The target is a DUF306 domain-containing protein from a Flavobacteriaceae bacterium.

Target sequence: MRGLHFTTRLDSLNTMLFGAFIVIGLMGSCGGSKTLKESQIPAPSGLYHVIAIEEMSLSETQPTLNFDLEQNRLTGNAGCNQFGGRLILRQENISVDSLMATKMYCSDAVMAIEYKFLRHIGRPMQWTQNGDTLSLSADESPYIMIAVKTKDQ

Starting nanobody, numbered sequentially along the chain: DVQLVESGGGLVQPGGSLRLSCAASGRTLSSYAMGWFRQAPGKEREFVVAILNEKEIIDAVSLEGRFTISRDNAKNTVYLQINSLRPEDTAVYYCASTNDGSFFNYDFTEAFKYWGQGTLVTVSS

The predicted pose of the binder on its target:
Amino acid sequence: MRGLHFTTRLDSLNTMLFGAFIVIGLMGSCGGSKTLKESQIPAPSGLYHVIAIEEMSLSETQPTLNFDLEQNRLTGNAGCNQFGGRLILRQENISVDSLMATKMYCSDAVMAIEYKFLRHIGRPMQWTQNGDTLSLSADESPYIMIAVKTKDQ
Amino acid sequence: DVQLVESGGGLVQPGGSLRLSCAASGRTLSSYAMGWFRQAPGKEREFVVAILNEKEIIDAVSLEGRFTISRDNAKNTVYLQINSLRPEDTAVYYCASTNDGSFFNYDFTEAFKYWGQGTLVTVSS
């Protein structure tokens, strides 16, 4: 990233919030009896890689989604650019308010992926999750994006 | 202390263009992140675009590039070029600056510490 020092600081803050949020989100409500209902359909949390968009499999360029449930933020890389916004997560719906992104240019192929990704993230979506696989859909489209939770450290 | 003064607002027709200026005094802008926000009547203030240092730009994705920020360090001034104006762009436009790099923090508006008084842009339909 040419000439940007703030990105490094923002990445550090996201990482710290991400780690704390995962732990707090799962254990924060200390109320054991109600946790069983919440854990049956856990909200997406942490870092995901998008492996398909509009039925196109992605390999070299995979946008990322970092769900910070403690701070109600969604951040990540859209292909070329960093993005972020306020996460609004409901039982069946997800949307991002005040979506913003950096304005770099990469190859046409990368920018095409990024454009589709940001268009979808910028609209309300429905979500389902099966194991580590997060499926996002909108309107009549069965799946507009499929993402897999990152298992690294 | 930093004083920010916006100018260039006014009445424009849909499809037109307008350039807003934000002159700073009391401090050199070159080391600060500068941004434009807007507030339409009855709505919350929303982020439009920012320039973090000499070159890095962050914009609101929903505005699809119709808003361009630039900086003239010799004049200690930032600009907002608004193209393809629409009635929904009617708002008071604010210039703002931030003294720190807490930019993607969880309340982006709170990262900006210094604000101008705003300039009104009215787009008649």

No binding was measured here, and every structure and outcome is a computed prediction.

I58→F in the binder weakened predicted binding, so the starting design remained the parent, the best design so far. In CDR2, I58 had rested against the target's M100 and T102. With phenylalanine the binder could not be placed reliably, perhaps because the ring was too bulky for that spot.

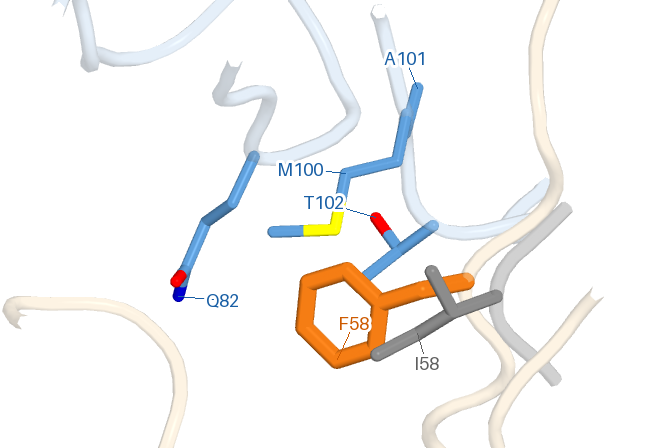
I58→F near target Q82, M100, A101 and T102, with the old side chain gray, the new one orange and target residues blue. In every panel, a dashed line is a polar contact in that particular model; the discussion ignores those that don't recur across predictions.

It seemed from the prediction that L52→W/S102→Y/F104→E was highly unfavorable to binding, and no convincing complex emerged. The binder's L52 in CDR2 had only grazed target L4, and its S102 in CDR3 had no regular partner, but nearby F104 had lain against target M100. Putting a charge beside that greasy methionine is a plausible culprit, though the mutations were not separated.

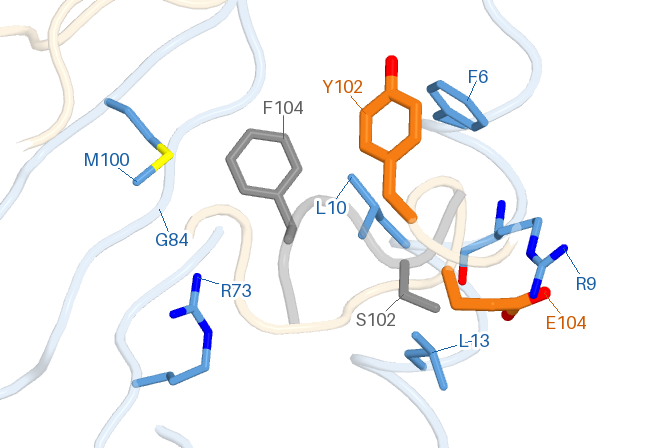
F104→E and S102→Y, overlaid on the parent's pose, with target residues including R73, G84 and M100.

For the modelled complex, I58→S/F103→Q/F104→P was a strongly affinity-reducing change that left the binding mode uncertain. In CDR3, F103 had made no lasting contact, whereas I58 and F104 had both touched target M100. Shrinking them together probably stripped away much of the methionine's hydrophobic cover.

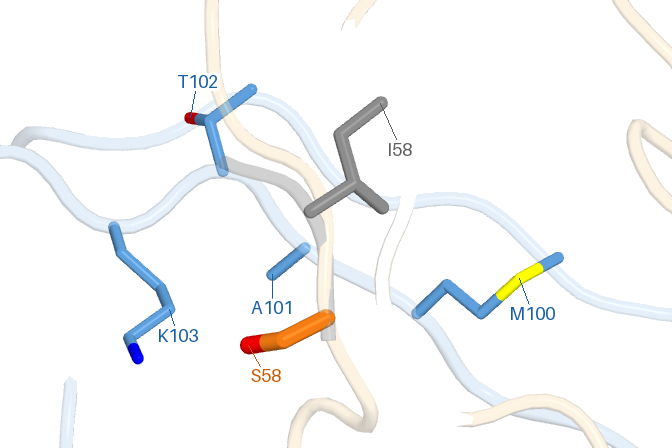
I58→S beside target M100, A101, T102 and K103.

Introduced into the binder, I58→L left predicted affinity about the same and was not kept. The binder shifted, with leucine still against target M100 and T102 and now also A101. An aliphatic side chain of the same size could apparently do isoleucine's job.

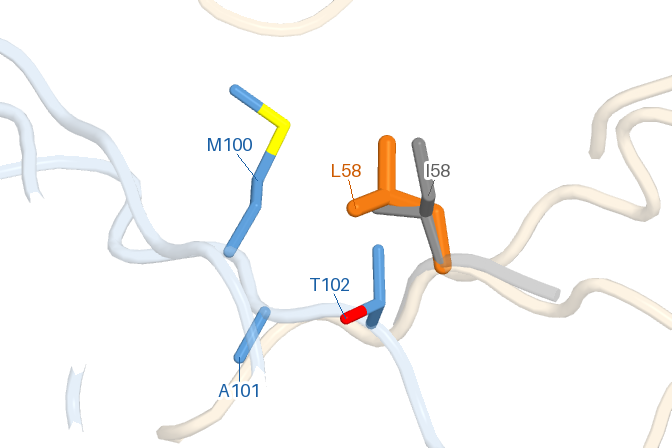
I58→L with target M100, A101 and T102.

Relative to the parent, I58→T/F104→I/Y106→T greatly weakened the computed association, and no dependable pose was found. The binder's I58 and F104 had flanked target M100, while Y106 in CDR3 had leaned on target R73. All the replacements were smaller, so lost packing is a reasonable explanation, with no single mutation to blame.

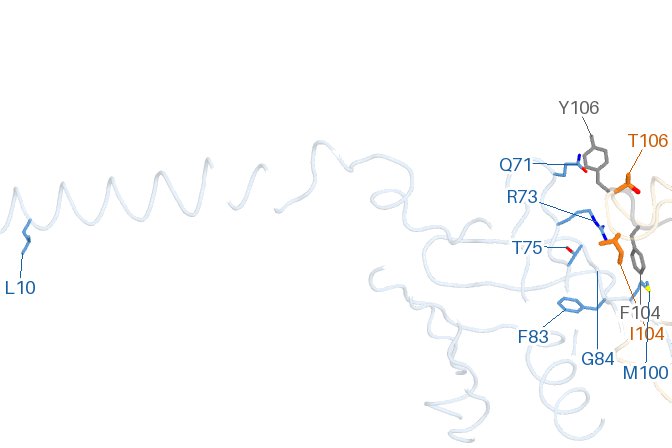
Y106→T and F104→I, with target residues including R73, T75, F83 and M100.

E56→G/G101→L/S102→T produced roughly equivalent predicted binding, and the parent stayed. The pose moved, and glycine gave up the contacts that E56 in CDR2 had made with target M1 and L4, suggesting that those mattered little. Neither CDR3 position engaged the target consistently, before or after.

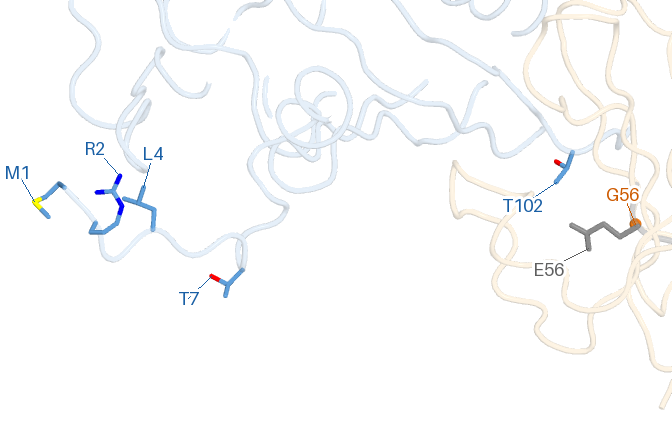
E56→G with target M1, R2, L4, T7 and T102.

A33→M/N53→F/I58→L weakened modelled binding and left the binder without a clear placement. A33 in CDR1 had brushed target F6, and N53 in CDR2 had brushed target L4 and H5. Since I58→L alone was tolerated, the added bulk at binder position 33 or 53 is the likelier cause.

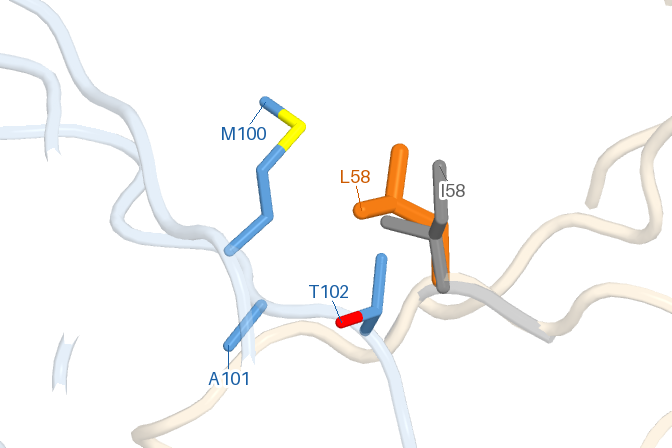
I58→L in this variant, beside target M100, A101 and T102.

L52→I/S102→Y/F103→V appeared favorable to predicted binding, and this variant became the parent. None of the new side chains held a contact with the target, and the light touch of binder L52 on target L4 disappeared. The binder did settle differently, bringing its T109 against target M100. The mutated residues' contacts do not explain the gain, which may have come from reshaped loops.

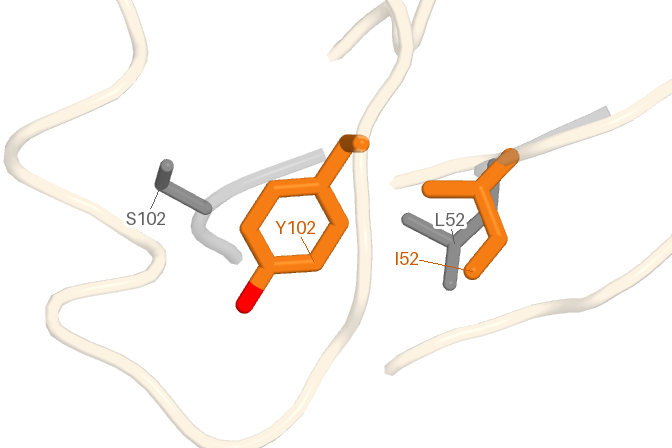
S102→Y and L52→I, with the previous binder overlaid on the new pose.

In this new parent, F104→T was predicted to be an affinity-reducing change. The binder's phenylalanine had by now been lying across target Q82, F83 and M100. Threonine kept none of those contacts, the pose changed, and binder T109 came away from target M100. A small polar side chain seemed unable to replace the ring's broad surface.

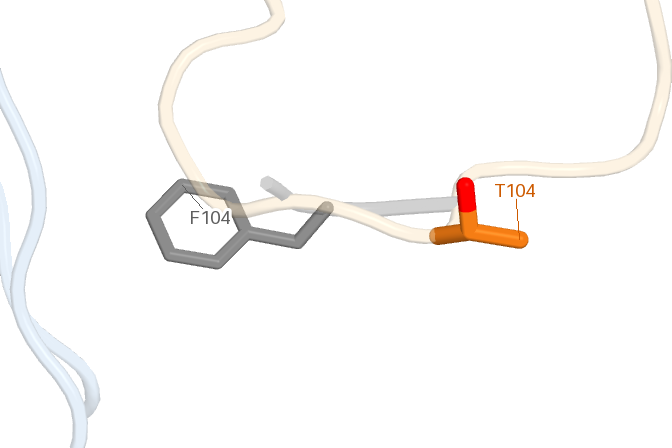
F104→T, with the parent superimposed on the variant's pose.

Introducing N105→P improved computed affinity, and the mutation was carried forward. The CDR3 asparagine had lacked a stable partner, while proline nestled against target T75, F83 and G84. Binder F104 also reached target A101, although binder I58 lost touch with target M100. Proline's compact nonpolar ring probably suited this strand surface, and it may have stiffened the loop as well.

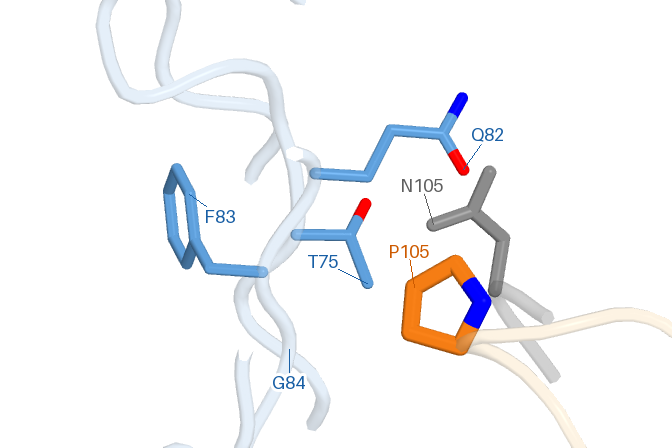
N105→P with target T75, Q82, F83 and G84.

Relative to that parent, D107→E sharply weakened the predicted association. The aspartate in CDR3 had only skimmed target R73. The longer glutamate lay against that arginine and formed a salt bridge with it, and binder I58 regained target M100. These apparent gains do not account for the result, a reminder that an attractive contact is no guarantee of a better design.

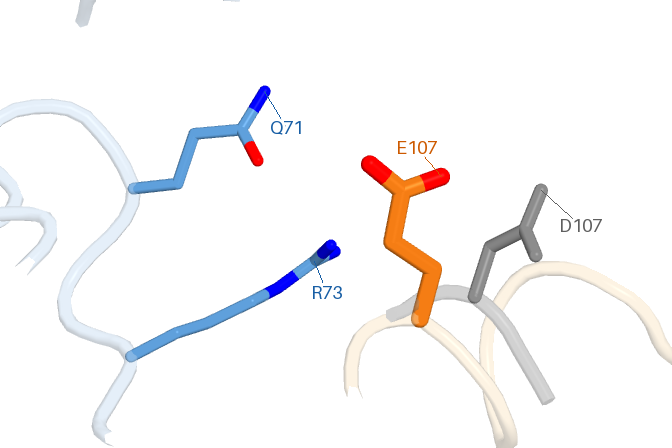
D107→E near target Q71 and R73.

I58→L/D59→P/Y106→G produced much looser modelled binding, with no trustworthy pose. In CDR2, I58 had touched target T102, while D59 had made a backbone hydrogen bond with target A101 and a salt bridge with target K103. Binder Y106 had hydrogen-bonded to target R73 and rested on target T75. Proline has neither a backbone NH nor a charge, and glycine has no side chain to pack, so either could have contributed.

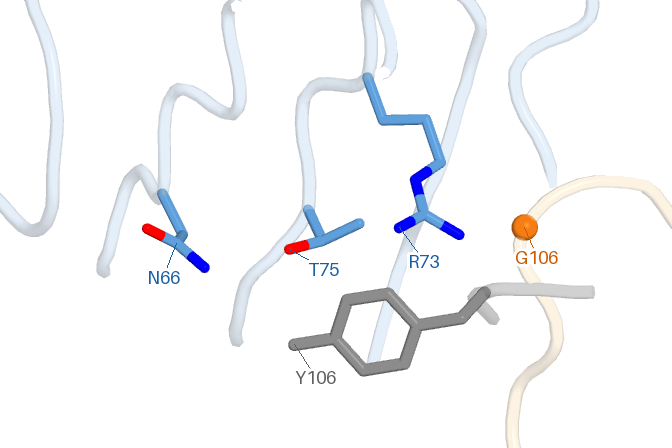
Y106→G, overlaid on the parent's pose, with target N66, R73 and T75.

I57→L in the binder strengthened predicted binding and gave a new parent. Like isoleucine, this CDR2 leucine lay along target K103 and paired with it backbone to backbone. The differences appeared elsewhere, as framework V61 reached target L118 and F108 in CDR3 met target M100. Moving the side chain's branch away from the backbone may have let the binder seat itself better.

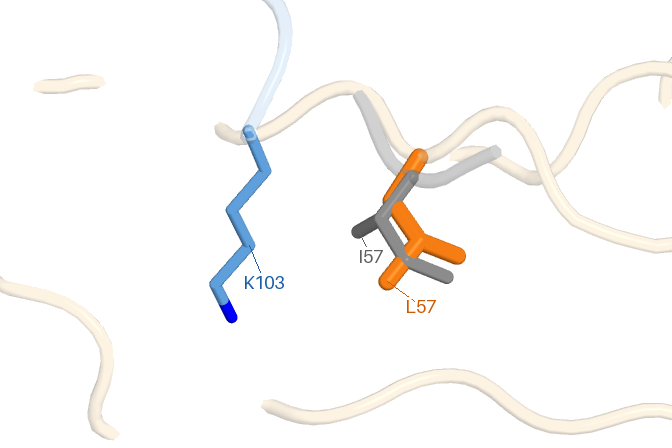
I57→L beside target K103.

Placed in that parent, Y106→L seemed unfavorable to computed binding. The tyrosine residue had made a backbone hydrogen bond to target R73, whereas leucine found no consistent contact, and binder V61 slipped off target L118. The aromatic side chain may have helped hold the loop where that bond could form.

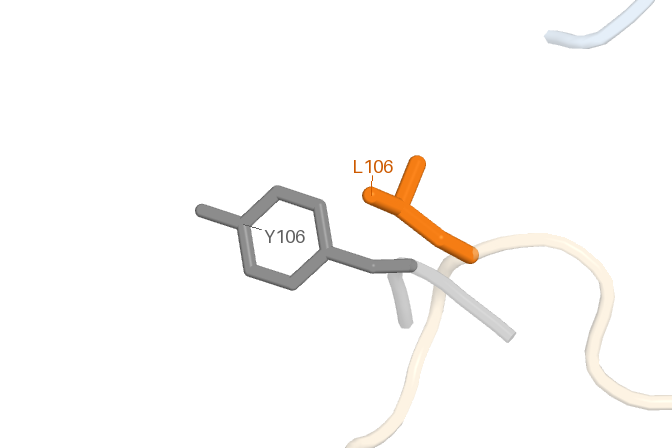
Y106→L, with the parent overlaid on the variant's pose.

For the predicted complex, F104→L/Y106→L/D107→E was a strongly affinity-reducing change. Binder F104 had spanned target Q82, F83, M100, A101 and T102, and leucine held on to none of them. In the altered pose, binder L106 moved onto target Q82, F83, G84 and M100, giving up the bond to R73. Binder P105 left target T75, and binder E107 only grazed target R73. The new packing apparently could not offset the losses, though Y106→L and D107→E had each also fared poorly alone.

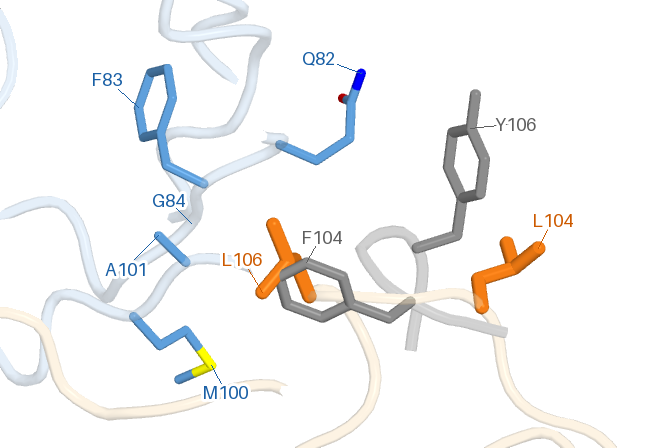
Y106→L and F104→L, with the parent overlaid on the new pose, near target Q82, F83, G84, M100 and A101.

The best design overall carried L52→I/I57→L/S102→Y/F103→V/N105→P. It was predicted to bind far better than the starting nanobody, with a confidently modelled interface.

Final sequence: DVQLVESGGGLVQPGGSLRLSCAASGRTLSSYAMGWFRQAPGKEREFVVAIINEKELIDAVSLEGRFTISRDNAKNTVYLQINSLRPEDTAVYYCASTNDGYVFPYDFTEAFKYWGQGTLVTVSS

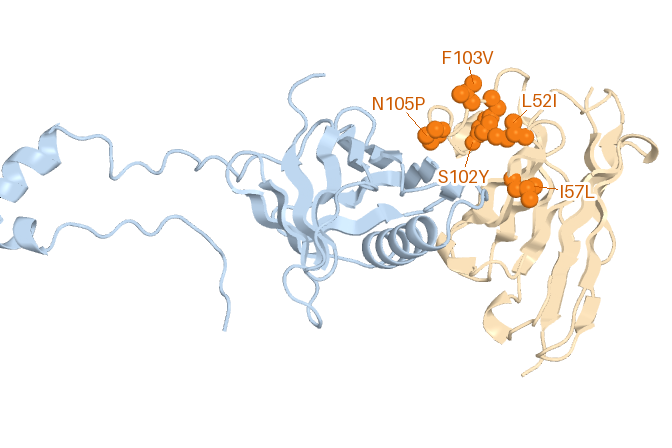
The final complex, with the target pale blue, the binder pale orange and side chains that differ from the start as orange spheres.

The predictions favor a binder that surrounds target M100 with hydrophobic side chains, here F47, I58, V61, F104 and F108. Binder position 104 did best with its broad aromatic ring, and position 58 with a medium aliphatic residue, isoleucine or leucine. Alongside this cluster, binder L57, D59 and V61 paired their backbones with target K103, A101 and L99, respectively. Leucine was preferred to isoleucine at 57, and the acid at 59 complemented target K103.

On the neighboring target strands, the predictions favor a binder proline at 105 against target T75 and a tyrosine at 106 beside target R73, which also formed a salt bridge with binder E110. They argue against making binder position 104 small or polar, placing an aromatic ring at 58, swapping Y106 for leucine, or lengthening D107 to glutamate, even for a new salt bridge. Bulk at binder positions 33 and 53 and proline at 59 also look risky, although those were only tried in combination.